# Side-chain replacements in a minibinder for a Fido domain protein

Our target was a Fido domain-containing protein, possibly a single domain of a longer chain. The site we looked at spanned several helices, along with neighbouring strands and loops.

The target's sequence: MYYLSLNDAIRIHDEMVSSYGGTLGIRDEKLLESAVFRCQASFGGEDLYRDIFEKAAAIFHGIIFDHPFIDGNKRAAVACAIEFLERNAQVFIASNDEVVAFPLWVERNRPEIEEIARWFKRRCRRLTKRRKSEEDSKSD

The starting design, a 65-residue minibinder: MDEFGEAFAELFDKLSEKYEGKELKEKIKKEFKKILKEKFPEFYKKYGKNSKNFRILYLLLKLEN

A model of the two together, with the target as the first chain:
Amino acid sequence: MYYLSLNDAIRIHDEMVSSYGGTLGIRDEKLLESAVFRCQASFGGEDLYRDIFEKAAAIFHGIIFDHPFIDGNKRAAVACAIEFLERNAQVFIASNDEVVAFPLWVERNRPEIEEIARWFKRRCRRLTKRRKSEEDSKSD
Amino acid sequence: MDEFGEAFAELFDKLSEKYEGKELKEKIKKEFKKILKEKFPEFYKKYGKNSKNFRILYLLLKLEN
């Protein structure tokens, strides 16, 4: 399992803002830290976010709703979630229109984490073929 | 799916017949950079030289800050 660092999230965000315009800067560093590391949270010795898609959704949700950056929170949320997934043997494939529409829909409708996770999962393809024993596993 | 997404999906499907894992990822990155230069030259010129992930930049092109 390959997680983003705080510096990874900042670099991803800064590339987006530098490319498309906007104000650089972190509005709330504690909220940024929380959003990036939320996916590693556990309770009773078990992960709260049990697969990579729920973990990606947790990162996305935290950045979208807690607004840790001054600008570019939607772009950062999408880009960080995709980078996390692509570090974990996935390739994200979608249209520009889908990627534009989804963060707006999430802000408006406040879906559950599981629904956000399914949205990312449907748009990911694996880099590796599953072995038969791995395909029979309940969890990733 | 837009023209960019279709080009990437077609490349992934083609290369995944021959490669997997890290090798597939490296082949996709290399080959898609050539496609980007050829089919999306203005995007490549503006963003592609300095970006680690032009594909993600393109996907976010119309998204608001």
């Amino acid at each position: 399992m390959y997680y983003l660092s705080l510096n990874d999230a900042i670099r991803i965000h800064d590339e987006m803002v530098s490319s498309y315009g906007g104000t650089l800067g972190i509005r709330d560093e504690k909220l940024l830290e929380s959003a990036v590391f939320r996916c590693q949270a556990s309770f009773g010795g078990e992960d709260l976010y049990r697969d990579i898609f729920e973990k990606a959704a947790a990162i996305f949700h935290g950045i979208i709703f807690d607004h840790p950056f001054i600008d570019g929170n939607k772009r950062a949320a999408v880009a960080c979630a995709i980078e996390f997934l692509e570090r974990n043997a996935q390739v994200f494939i979608a249209s520009n229109d889908e990627v534009v529409a989804f963060p707006l829909w999430v802000e408006r409708n406040r879906p559950e984490i599981e629904e956000i996770a399914r949205w990312f999962k449907r748009r990911c393809r694996r880099l590796t073929k599953r072995r038969k024993s791995e395909e029979d596993s309940k969890s990733d | 799916m837009d023209e960019f997404g279709e080009a990437f999906a077609e490349l992934f499907d083609k290369l995944s017949e021959k490669y997997e894992g890290k090798e597939l990822k490296e082949k996709i990155k290399k080959e898609f950079k050539k496609i980007l230069k050829e089919k999306f030259p203005e995007f490549y010129k503006k963003y592609g030289k300095n970006s680690k992930n032009f594909r993600i930049l393109y996907l976010l092109l119309k998204l608001e800050n």

Every structure and outcome here was computed, with nothing measured at the bench. In each round, a script altered the running best, and the variant was compared with it.

## Round 1: K25V

We began in the binder's second helix, where K25 hydrogen-bonded to the backbone of target E86 and leaned against L127. Honestly, the K25V mutant looked like a big step backward in predicted binding. No reliable bound structure emerged, so I can only infer that short, uncharged valine was a poor substitute for a long, positive side chain.

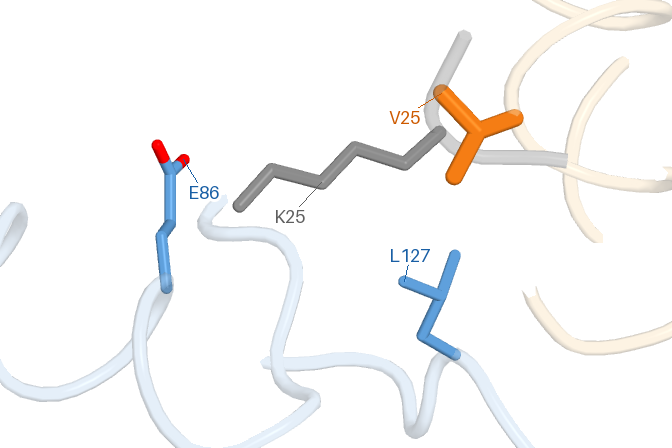
K25V near target E86 and L127, with the old side chain gray, the new one orange and target residues blue. Here and below, any dashes link polar atoms that lie close in one sampled model; some don't hold up in repeat predictions, and the text doesn't count them.

## Round 2: L57R/L61V

Binder L57, in the fourth helix, lay against target M16 and Y20, with a backbone hydrogen bond to Y20. L61, in the following loop, also touched Y20. With both replacements included, the binder was expected to track the running best closely. R57 gave up the greasy contacts but hydrogen-bonded to S19, while V61 still reached Y20. Gains and losses may have cancelled, and the pair was set aside.

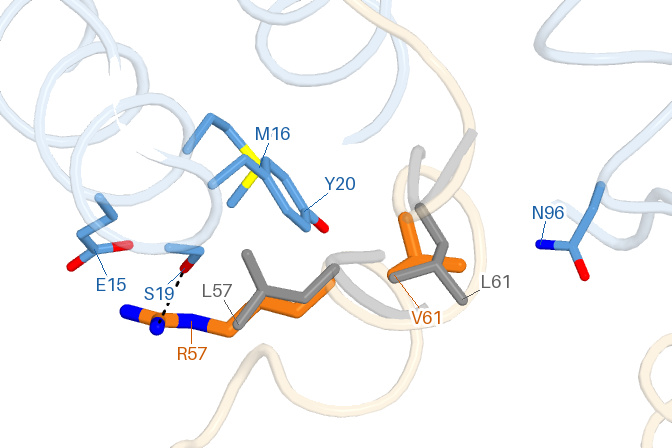
L57R/L61V with target E15, M16, S19, Y20 and N96.

## Round 3: L24I

Back in the second helix, binder L24 rested on target L127. For L24I, the prediction was a regression from the running best. Its placement on the target became uncertain. Isoleucine is just as hydrophobic but branches closer to the backbone, so shape probably mattered here.

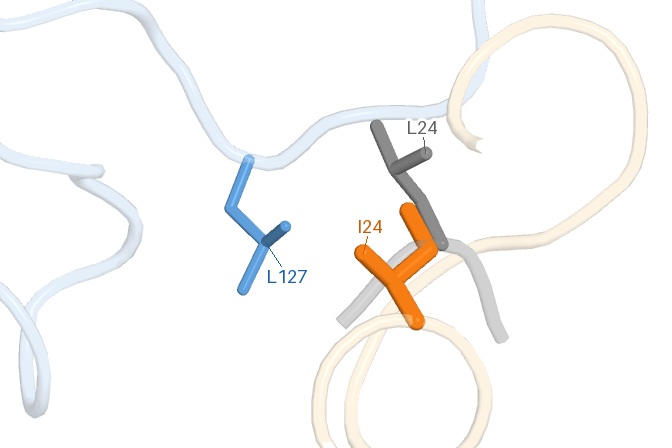
L24I beside target L127.

## Round 4: K62G

Next, the binder's tail was altered at K62, which lay against target N96. Its modelled grip was thereby tightened, and K62G entered the running best. Glycine only grazed V100, but neighbouring binder L61 gained a backbone hydrogen bond to N96. Glycine's flexibility may have let the loop settle closer.

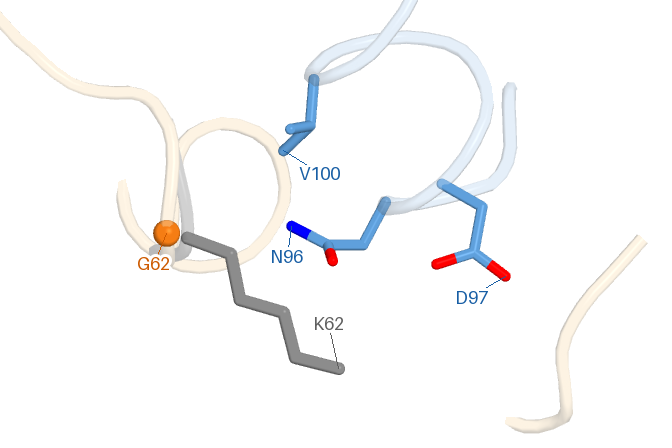
K62G with target N96, D97 and V100.

## Round 5: N53R

Binder N53, in the loop before the fourth helix, hydrogen-bonded to target E15. With N53R, the binder was predicted to grip the target better, and we carried it forward. Arginine lay along E15 and formed salt bridges with both E15 and E83. A long, positive side chain apparently suited this pair of acids on separate helices.

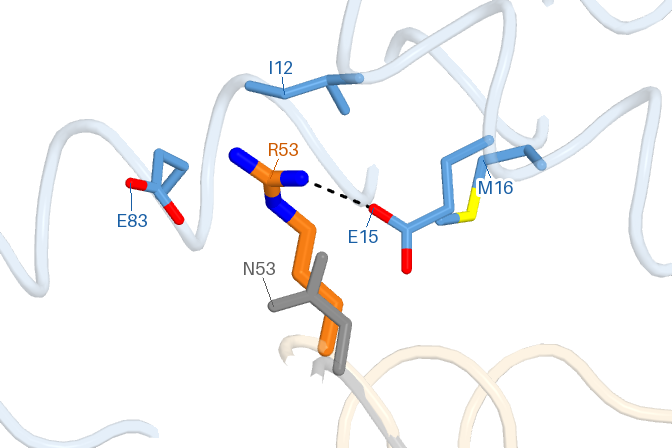
N53R among target I12, E15, M16 and E83.

## Round 6: F12W/N65Y

F12, in the binder's first helix, sat against target V91, I93 and R125. Terminal N65 touched D71 and G72 and hydrogen-bonded to both, and to K74. Bearing F12W/N65Y, the binder was computed to bind far less strongly. There was no trustworthy complex to inspect. Tryptophan may have crowded the strands, or tyrosine disrupted the terminal hydrogen bonds, but we couldn't separate the two.

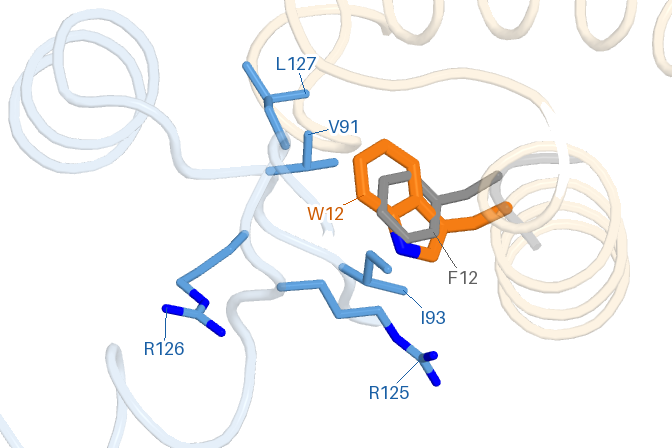
F12W with target V91, I93, R125, R126 and L127.

## Round 7: L60V/L61K

Binder L60 ended the fourth helix, nestled among target M16, Y20, R75 and V78, while L61 touched Y20 and bonded to N96 through its backbone. This double mutant looked like an improvement in predicted binding and became the running best.

V60 let go of M16, and K61 preserved leucine's contacts. Elsewhere, binder I56 picked up M16 and R53 reached I12, although M1 left S95. Perhaps the smaller valine let the helix reseat itself, but neither replacement was tested alone.

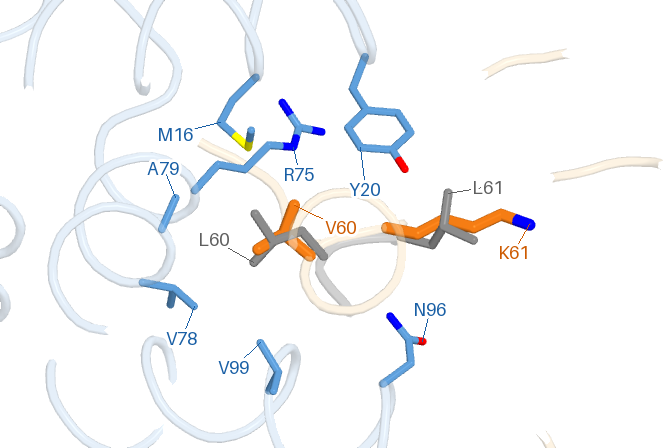
L60V/L61K with target M16, Y20, R75, V78, A79, N96 and V99.

## Round 8: F8Y

In the first helix, binder F8 covered target V91 and I93. With F8Y included, the binder was expected to stay about level with the running best. Tyrosine retained both contacts, suggesting that the ring did the work and the hydroxyl added little. We stayed with phenylalanine.

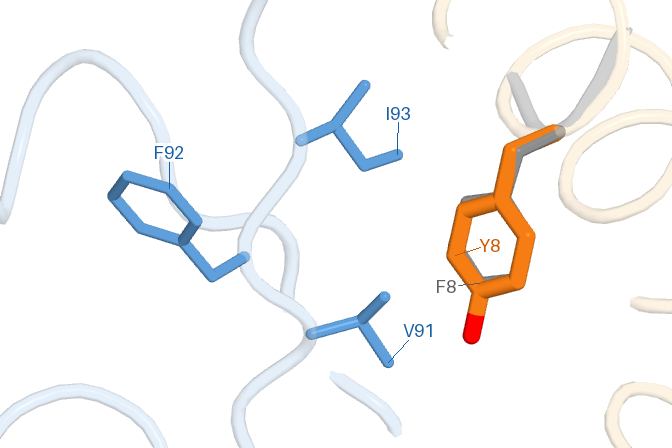
F8Y against target V91, F92 and I93.

## Round 9: R55S/G62A

Binder R55, in the fourth helix, formed a salt bridge with target E86 and a hydrogen bond to the F92 backbone. G62, in the tail, just brushed V100. The predicted result for R55S/G62A was a severe regression. The binder had no dependable position on the target. Serine lacks arginine's reach and charge, and alanine restricts a backbone more than glycine does, so either could have contributed.

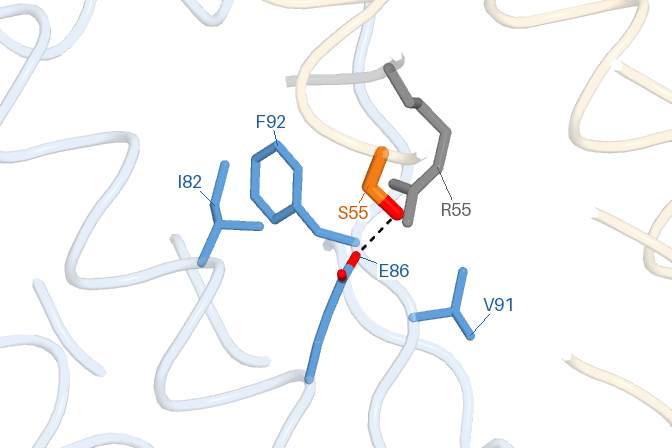
R55S with target I82, E86, V91 and F92.

## Round 10: F12Q/K25Y

Here the binder was altered at F12, which met target V91, I93 and R125, and at K25, which met the E86 backbone and L127. Its computed grip was loosened greatly. Yet both new side chains reached the same partners, with Y25 hydrogen-bonding to E86. Farther off, binder M1 lost I93 and A94, and D2 lost its bond to N96. A polar group on hydrophobic strands, or the missing positive charge, might have been responsible.

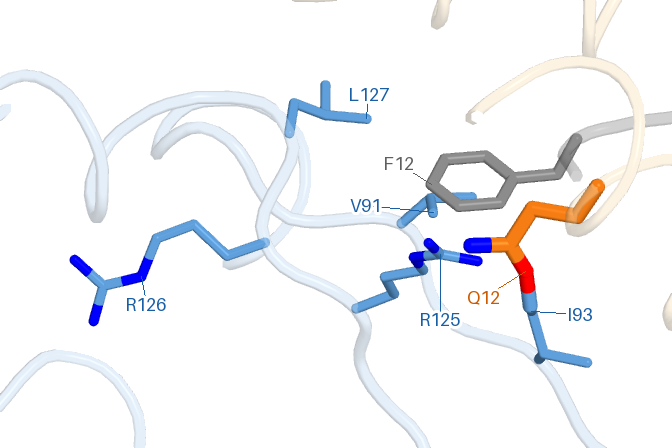
F12Q with target V91, I93, R125, R126 and L127.

## Round 11: L59E

Binder L59, in the fourth helix, touched target F92 and V99 and made a backbone hydrogen bond to N96. With L59E, the predicted grip was about the same, so leucine stayed. You might expect a penalty for charge in such company, but all three contacts survived. Possibly glutamate's methylene groups stood in for leucine.

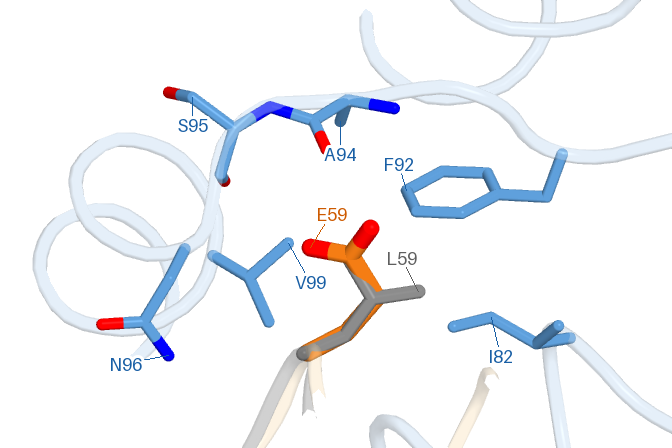
L59E with target I82, F92, A94, S95, N96 and V99.

## Round 12: Y58V

Next door, binder Y58 lay against target N96 and hydrogen-bonded to it through the backbone. Bearing Y58V, the binder was predicted to bind much less strongly. The backbone bond remained, but the packing against N96 disappeared. Binder M1 also lost I93 and A94, and F8 lost V91, while F43 and L57 gained contacts near Y20. The tyrosine may therefore have helped orient the whole binder.

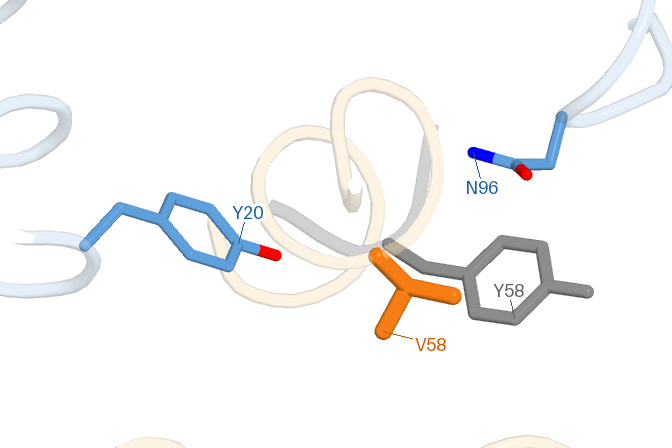
Y58V with target Y20 and N96.

## Round 13: K61Y/L63M

In the binder's tail, K61 touched target Y20 and bonded to N96 through its backbone. L63 sat among K74, R75, V100 and P103, with a backbone bond to R75. Honestly, K61Y/L63M looked like a wash in the predictions, and it wasn't kept. Y61 preserved lysine's contacts, while M63 added V78 and V99 but lost the R75 hydrogen bond, perhaps an even trade.

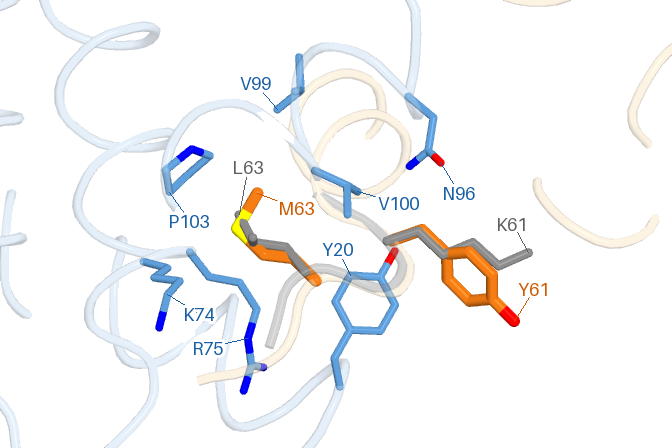
K61Y/L63M with target Y20, K74, R75, N96, V99, V100 and P103.

## Round 14: I56G

Binder I56, in the fourth helix, fitted against target M16, A79 and I82. With I56G included, the binder was expected to underperform the running best by a wide margin. No convincing bound arrangement was found. Glycine presumably left that hydrophobic patch empty, and it also tends to destabilize helices.

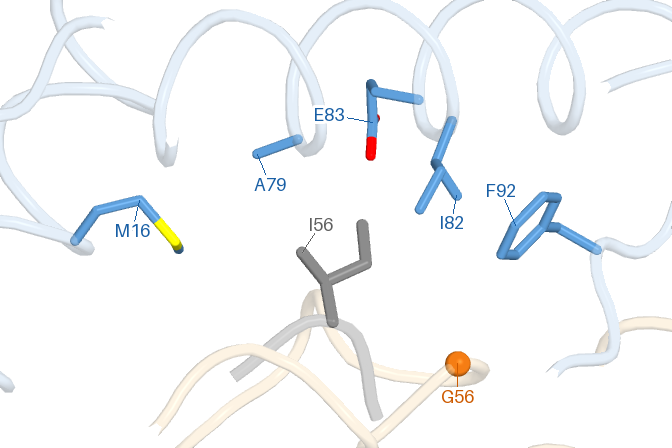
I56G, laid onto the earlier design's pose, with target M16, A79, I82, E83 and F92.

## Round 15: K25R

We returned to binder K25, with its contacts to the target's E86 backbone and L127. For K25R, the prediction was essentially no change, and lysine stayed. Arginine kept L127 but dropped the hydrogen bond, so that bond seemed dispensable. Set beside valine and tyrosine, this suggested a preference for length and positive charge, though tyrosine was never tried alone.

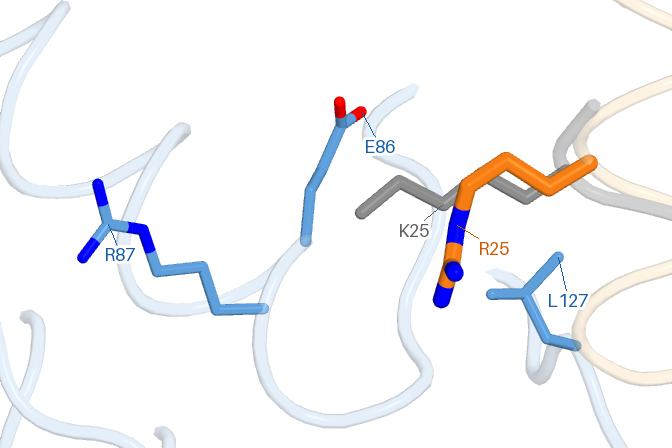
K25R with target E86, R87 and L127.

## Round 16: D2R/L24H

D2, at the binder's N-terminus, touched target S95 and hydrogen-bonded to the N96 backbone, while L24 rested on L127. With D2R/L24H, the modelled grip loosened sharply. H24 still reached L127, but R2 found no stable partner. Binder M1 and F8 lost contacts, and binder E3 came close to the similarly charged target D97. The N-terminus seemed to have slipped, though histidine's polarity or shape could also have mattered.

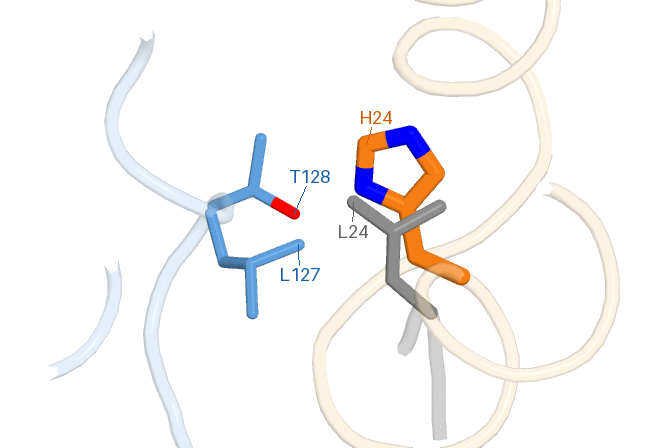
L24H with target L127 and T128.

## What this target wants from a binder

The overall best came from round 7 and carried N53R/L60V/L61K/K62G. Its predicted binding was far better than the starting design's, and its interface was modelled with confidence.

Its sequence: MDEFGEAFAELFDKLSEKYEGKELKEKIKKEFKKILKEKFPEFYKKYGKNSKRFRILYLVKGLEN

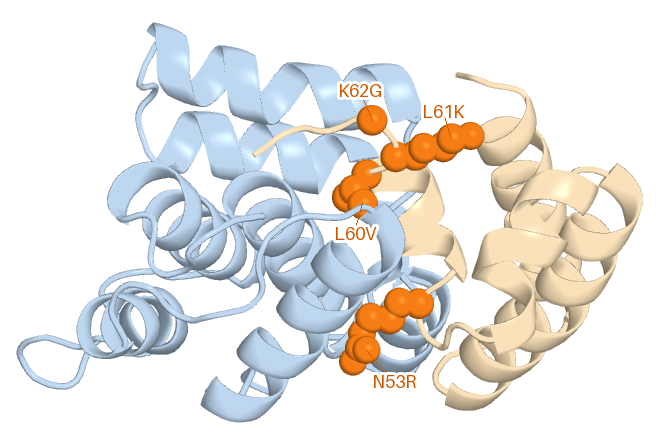
The final complex, with the target pale blue, the binder pale orange and side chains differing from the start as orange spheres.

So what did the predictions favor? At the centre, they favored a hydrophobic side chain at binder position 56, against target M16, A79 and I82, and tyrosine at 58, beside N96. Around that, arginine at 53 bridged E15 and E83, and glycine at 62 suited the tail. Valine at 60 and lysine at 61 helped as a pair. Toward the target's L127, they favored leucine at binder position 24 and lysine or arginine at 25.

On the target's V91 and I93, either phenylalanine or tyrosine served at binder position 8. Binder D2, F12, R55 and N65 seemed worth preserving, though each was changed only alongside another residue. Positions 57, 59, 61 and 63 were more forgiving.

The predictions argued against shrinking 56 or 58, and against side chains branching near the backbone at 24 or 25. Extra contacts did not guarantee better predicted binding, and the clearest single gains came from matching charge and from putting glycine in the tail.